# A minibinder for an Acidobacteriota DUF6916 domain-containing protein

The target is a DUF6916 domain-containing protein from Acidobacteriota.

Target sequence: MMVASLTHNVFAELVNTKFRVQLDENKTGETELVEVSELLIFPHQEHFSIVFRGPNEMQLGQGMRRFEHDQMGDFDLFIVPIRQDEQGLYYEAVFNRFRGHDQERPVS

Starting binder: SGLHKELERLLRARGVDLSGISEEIKKKSVSDILSGYSEEEAKEVLREAVEELEEPIEFHKKGIKGLSEEQKEIVLMGFFNYILFKIAKIAKR

A model of the two together, with the target as the first chain:
């Protein structure tokens, strides 16, 4: 599936909003987007991440999951469970982009 | 040896084996992130990153049980990208 419009600035505007995640064919769970990292820039790479919190009983494993959001529609993300506390289980998705052709950034 | 080999050593000690990922990808990605560090400083960043991965590593190890080899390859690449992000985050502190 294509993830062409999943950008840092779009997610940054949607912190604290609800994202539904498909648990199986007939079930969805509700998560909240709780964090969007800063955009980290390196000579040939850019990175950022997002973190969702879901209820502890939901218990998704690591893997590709289908998400749905009222403003973004449907998309697939690879998520990693990263920690658990009394408020829920947290899942992180990362975005790594190569910028090998950012050859000039004029300094006026 | 290169910094990607040190990362592999640290992860293998915790039960994560990156040998299924291309050497070229591992080398280029790790060295680019750590290009501003001396070798000794870069190794310290890698150690710190792996220490912060304790819970994610345990979830990873549990999550791959019962997966086909094809599924394990997909999951490993995703987890490797996650590891790179943690290194990147520490490198930018």
């Amino acid at each position: 599936m294509m993830v062409a419009s999943l950008t840092h600035n779009v997610f940054a505007e949607l912190v604290n909003t609800k994202f539904r995640v498909q648990l199986d064919e007939n079930k969805t769970g509700e998560t909240e987007l709780v964090e969007v990292s800063e955009l980290l820039i390196f000579p040939h790479q850019e990175h950022f991440s997002i973190v969702f919190r879901g209820p502890n009983e939901m218990q998704l494993g690591q893997g590709m999951r289908r998400f749905e959001h009222d403003q973004m529609g449907d998309f697939d993300l690879f998520i990693v469970p990263i920690r658990q506390d009394e408020q829920g289980l947290y899942y992180e998705a990362v975005f790594n982009r190569f910028r090998g052709h950012d050859q000039e950034r004029p300094v006026s | 040896s290169g910094l990607h080999k040190e990362l592999e050593r640290l992860l293998r000690a915790r039960g994560v084996d990156l040998s299924g990922i291309s050497e070229e990808i591992k080398k280029k990605s790790v060295s680019d992130i750590l290009s501003g560090y001396s070798e000794e400083e870069a190794k310290e960043v890698l150690r710190e990153a792996v220490e912060e991965l304790e819970e994610p590593i345990e979830f990873h190890k549990k999550g791959i049980k019962g997966l086909s080899e094809e599924q394990k390859e997909i999951v490993l690449m995703g987890f490797f990208n996650y590891i790179l992000f943690k290194i990147a985050k520490i490198a930018k502190r």

Every structure and effect described here comes from computational prediction, not measurement.

## Helix 4 and the target's strands

In the Phe85Ser mutant, predicted recognition of the target is better, and this becomes the baseline. The phenylalanine, on binder helix 4, lies against target Leu40, His47, Phe48, Ser49 and Val94; serine keeps only Val94. Binder Lys89, however, gains a hydrogen bond to target Ser49 and a salt bridge with target Glu92, which may make up for the lost packing.

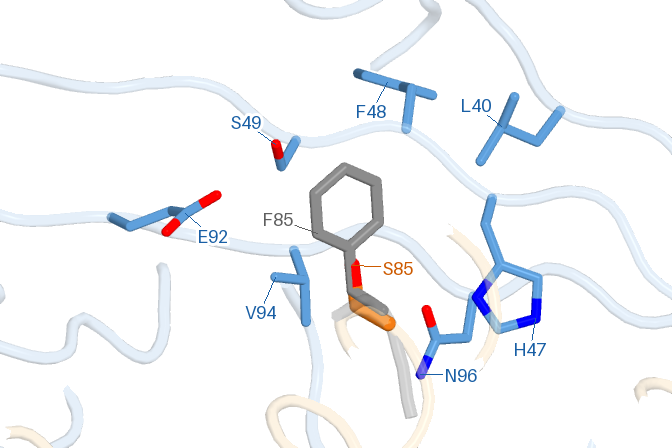
Phe85Ser near target Leu40, His47, Ser49 and Val94, with the old side chain gray, the new one orange and target residues blue. Each close-up shows one of several predicted models, with close polar atoms joined by dashes; the text goes by what most predictions agree on, which may be fewer bonds.

Tyr82Ala gives a predicted binder about equivalent to the baseline, which stands. The tyrosine covers target Val80, Ile82, Glu92 and Val94 and hydrogen-bonds to Glu92, while alanine hardly reaches this surface. Binder Lys86 also loses its salt bridge, but new contacts from binder Glu55 and Phe59 around target Arg83 may compensate.

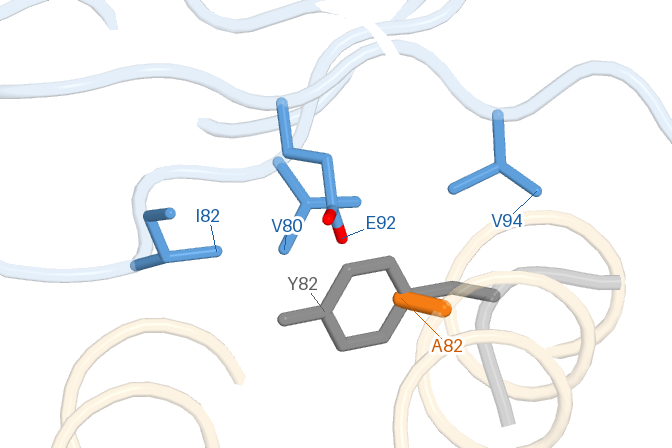
Tyr82Ala with target Val80, Ile82, Glu92 and Val94.

## Helix 3 at target Gln62

Computationally, the His60Leu mutant binds far less favorably than the baseline. The histidine rests on target Gln62 and hydrogen-bonds to it; leucine cannot make that bond and only grazes the residue. Binder Phe79, Asn81 and Tyr82 lose contacts too, so the cost may extend well beyond the local bond.

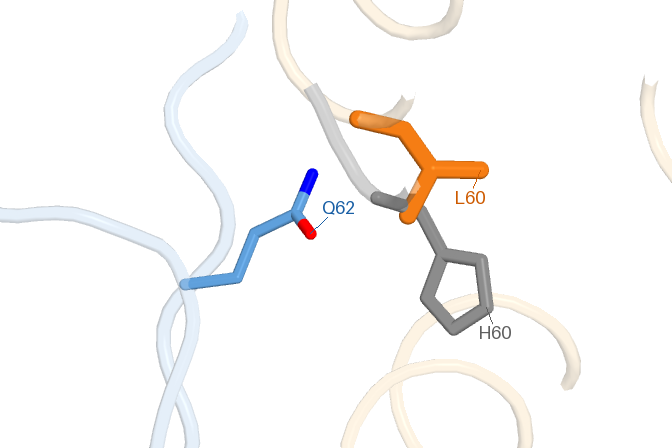
His60Leu beside target Gln62.

## Helix 2 and target Phe42 to Gln45

With Ile33Asn, the modelled interaction is greatly weakened. Isoleucine packs against target Phe42, whereas asparagine hydrogen-bonds to target Gln45, and binder Asp32 loses its own bond to that glutamine. The Tyr82 bond to target Glu92 also goes. A polar amide seems a poor substitute for a hydrophobic side chain beside this aromatic ring.

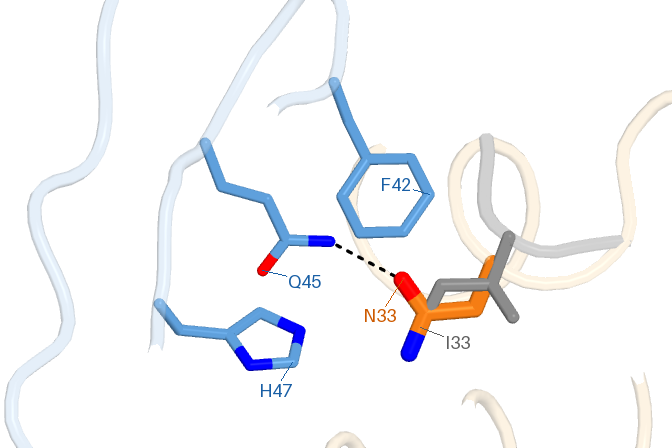
Ile33Asn with target Phe42, Gln45 and His47, the old binder laid onto the new pose.

The binder bearing Lys28Tyr is expected to engage the target about as tightly as the baseline. Lysine only brushes target Gln45, and tyrosine settles against target Phe98, but this aromatic contact brings no evident gain and the edit is not kept.

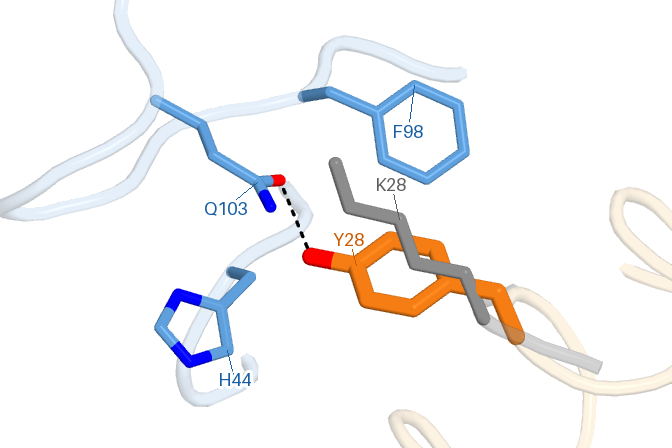
Lys28Tyr with target His44, Phe98 and Gln103.

In the Ile25Arg mutant, predicted recognition is intact, and the baseline stays. Neither side chain holds a lasting contact with the target, which probably explains why so different a residue is tolerated.

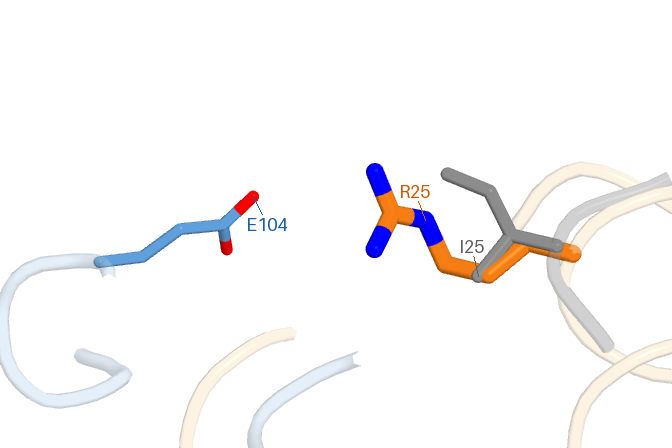
Ile25Arg with target Glu104.

Lys28Glu likewise yields an equivalent binder in the prediction and is set aside. Both residues merely skim target Gln45. With tyrosine and a charge reversal equally neutral, position 28 appears to contribute little.

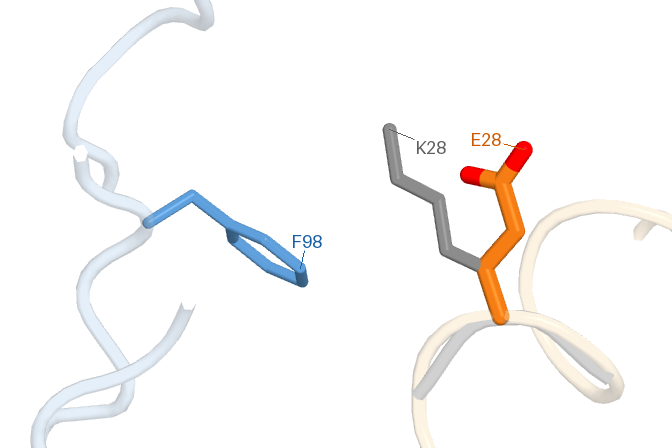
Lys28Glu with target Phe98.

## Along helix 3

The Glu52Ile mutant is computed to bind far more favorably and becomes the baseline, now carrying Phe85Ser/Glu52Ile. Neither residue at 52 touches the target consistently, but the interface shifts. Target Gln62 leaves binder His60 and Phe79, gaining a backbone hydrogen bond with binder Pro56 and packing with Phe59, while binder Ile74 meets target Met64. The isoleucine may act indirectly, by changing how helix 3 sits.

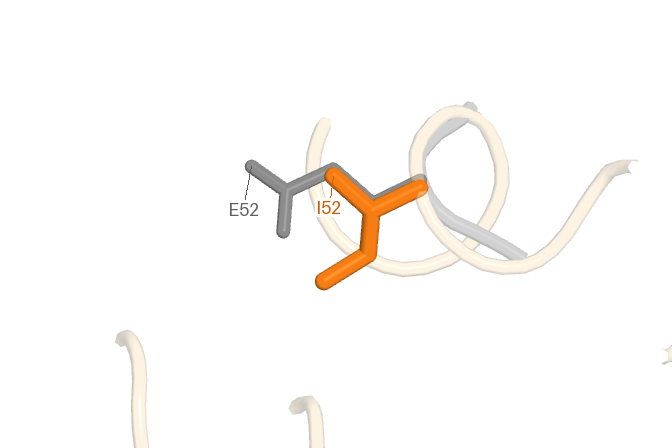
Glu52Ile, with the old binder laid onto the new pose and no target residue close enough to draw.

With His60Phe, the predicted interaction is weakened. In this baseline the histidine is only in glancing contact with target Gln62, as is the phenylalanine, so the contacts do not explain the loss. Still, both hydrophobic replacements tried at 60 fare worse than histidine.

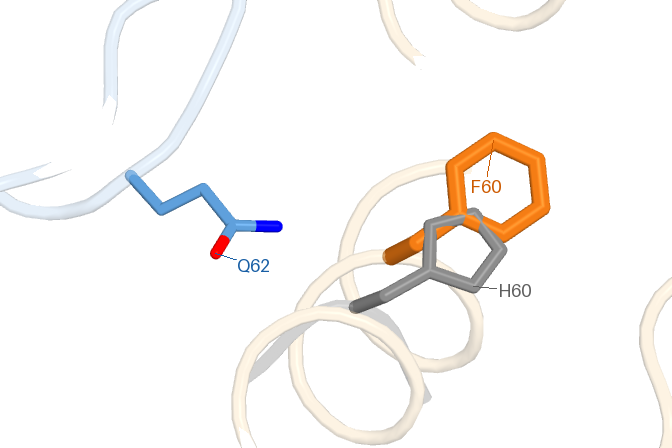
His60Phe beside target Gln62.

The binder bearing Phe59Asn is predicted to engage the target more tightly, and the edit joins Phe85Ser/Glu52Ile in the baseline. Both side chains pack against target Gln62, and no new hydrogen bond appears. A smaller, polar residue may simply be a better neighbor for the glutamine than a large ring.

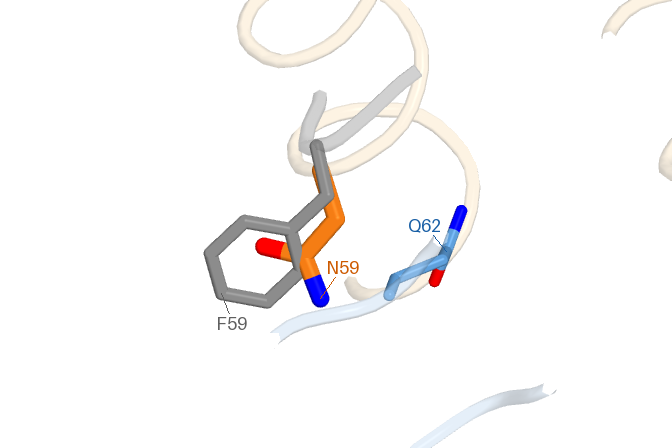
Phe59Asn beside target Gln62.

## Helices 4 and 3 across the strands

In the Lys89Met mutant, modelled recognition is intact, and the baseline is unchanged. Methionine gives up the hydrogen bond to target Ser49 and the salt bridge with target Glu92, and only brushes target Leu40. Those polar links evidently are dispensable here, which cautions against crediting them for the gain from Phe85Ser.

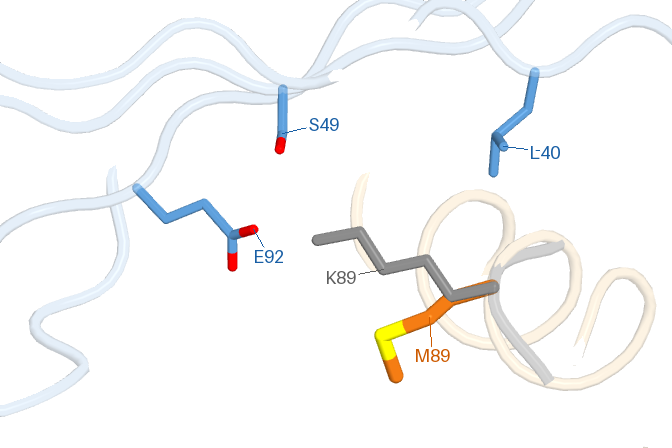
Lys89Met with target Leu40, Ser49 and Glu92.

The reversion Ser85Phe gives a predicted binder on a par with the baseline, so serine stays. The ring recovers its packing on target Leu40, His47, Phe48 and Ser49, and binder Lys89 meets Leu40, while binder Ile33 leaves target Gln45. Serine's earlier advantage therefore seems to depend on the rest of the design.

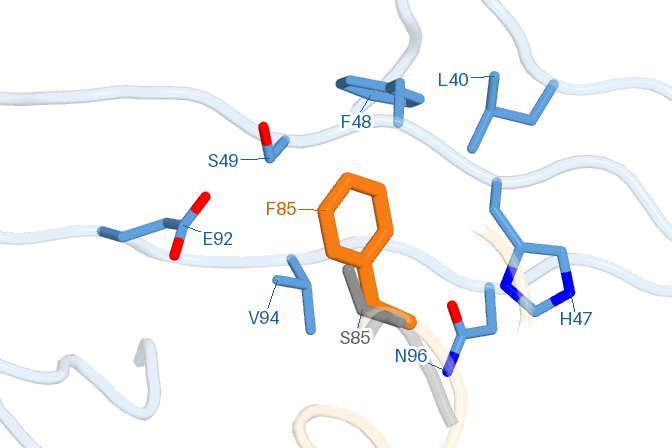
Ser85Phe with target Leu40, His47, Phe48, Ser49 and Val94.

Computationally, Pro56Val on helix 3 binds comparably to the baseline and is not carried forward. The hydrogen bond to target Gln62 survives, as it uses the binder's backbone. Valine adds packing on target Val80, and binder Val75 reaches target Met64 and Phe78, without a clear benefit.

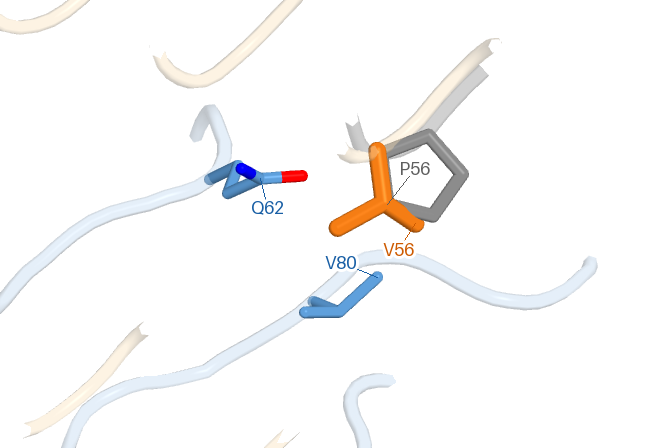
Pro56Val with target Gln62 and Val80.

With Tyr82Lys, the computed interaction is weakened. In this baseline the tyrosine spans target Phe78, Val80 and Val94 and hydrogen-bonds to target Glu92. Lysine keeps Val80 and forms a salt bridge with Glu92, but binder Lys86 loses its own. The likely result is less hydrophobic cover with little electrostatic gain.

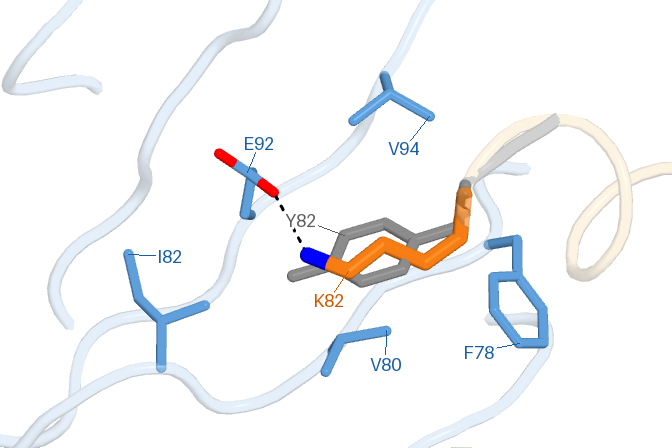
Tyr82Lys with target Phe78, Val80, Glu92 and Val94.

The Tyr82Ser mutant is expected to engage the target far less tightly than the baseline. Serine is too short to pack properly on target Phe78, Val80 and Val94, and the bond to target Glu92 is gone. Alanine was tolerated earlier, but in a different background and with new helix 3 contacts that do not appear here.

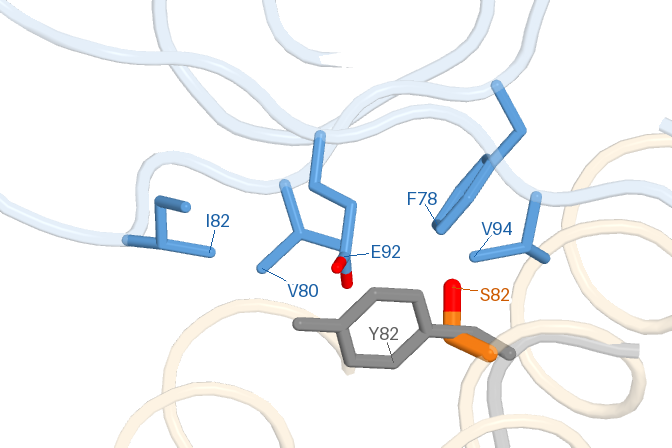
Tyr82Ser with target Phe78, Val80, Glu92 and Val94.

In the Lys92Met mutant, predicted recognition is intact, and the edit is not adopted. Methionine retains the packing on target Leu40 and Phe42 but loses the hydrogen bond to the backbone of target Ile41; binder Asp32 also loses a bond to target His44. A long aliphatic chain seems sufficient here, charged or not.

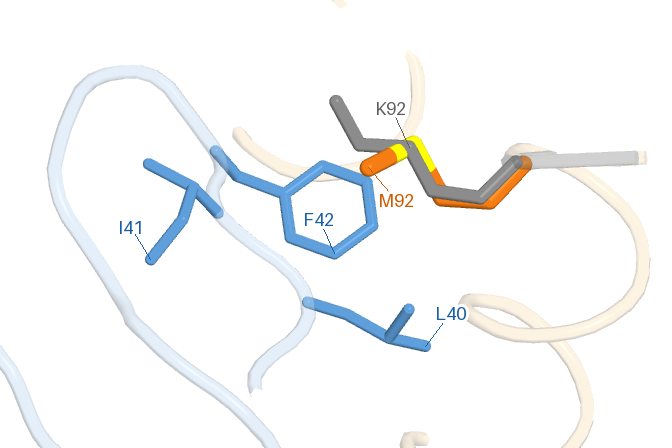
Lys92Met with target Leu40, Ile41 and Phe42.

Asn81Met makes an equivalent binder by prediction, leaving the baseline in place. Hydrogen bonding to target Asn96 gives way to packing on the same residue, and binder Ser29 picks up target Phe98. The exchange appears roughly even.

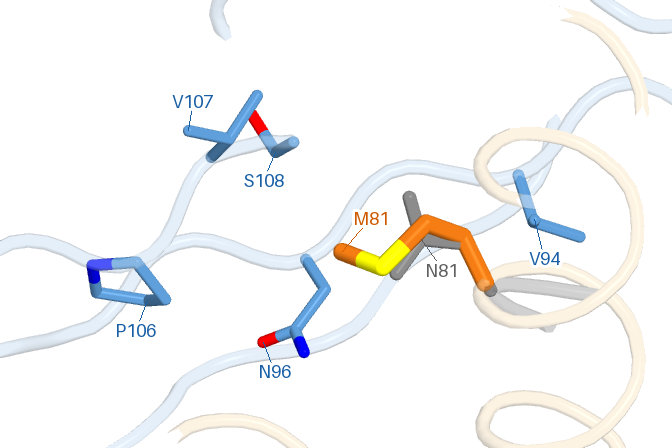
Asn81Met with target Val94, Asn96, Pro106 and Ser108.

The Asn59Ser mutant is computed to bind comparably, and asparagine is retained. Serine still lies against target Gln62, suggesting that a small polar residue is enough and the amide itself is not required.

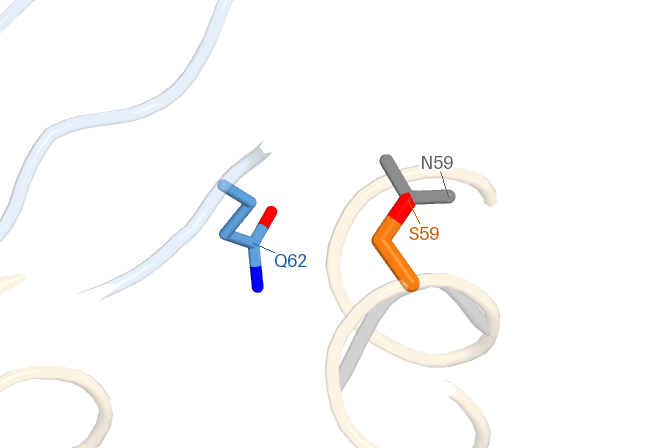
Asn59Ser beside target Gln62.

With Tyr82Met, the modelled interaction is weakened. Methionine keeps target Val80 and Val94 but loses target Phe78 and Glu92, and binder Asp32 and Ile33 shed contacts with target His44 and Gln45. Hydrophobicity alone apparently does not replace the tyrosine's broad ring and hydroxyl.

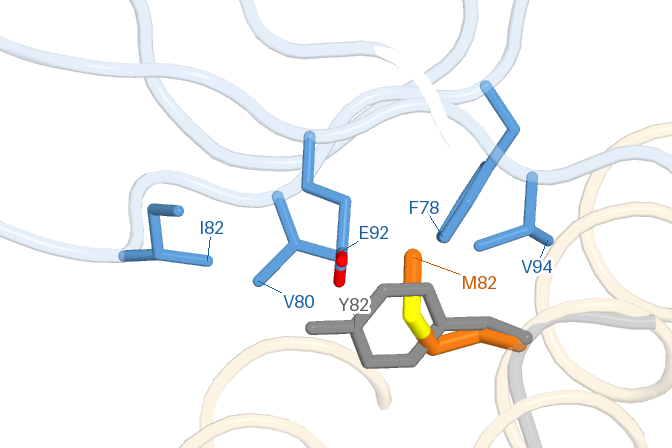
Tyr82Met with target Phe78, Val80, Glu92 and Val94.

## What the target wants

The best design carries Glu52Ile/Phe59Asn/Phe85Ser. It is predicted to bind far better than the starting binder, with a confidently modelled interface.

Final binder: SGLHKELERLLRARGVDLSGISEEIKKKSVSDILSGYSEEEAKEVLREAVEILEEPIENHKKGIKGLSEEQKEIVLMGFFNYILSKIAKIAKR

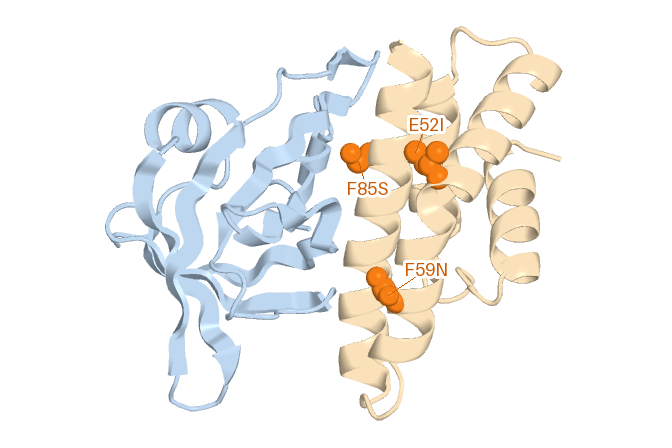
The final complex, with the target pale blue, the binder pale orange and side chains that differ from the start as orange spheres.

The predictions favor tyrosine at binder position 82, covering target Phe78, Val80 and Val94 and bonding to target Glu92. In the final background lysine and methionine are worse, and serine much worse. They also favor hydrophobic Ile33 against target Phe42, where asparagine is costly. Beside it, binder Asp32 hydrogen-bonds to target His44 and Gln45, though its importance is untested.

On helix 3, the predictions favor isoleucine over glutamate at 52, despite its lack of direct contact, and a small polar residue over phenylalanine at 59, next to target Gln62. Histidine is best kept at 60, avoiding leucine and phenylalanine.

Binder positions 25, 28, 56, 81, 89 and 92 tolerate the replacements tried, and 85 accepts serine or phenylalanine in the final background. Extra packing at these sites brings no predicted gain, and the side-chain hydrogen bonds at 81, 89 and 92 can each be given up singly. The modelled interface depends more on keeping its hydrophobic patches covered and, apparently, on how helix 3 meets target Gln62.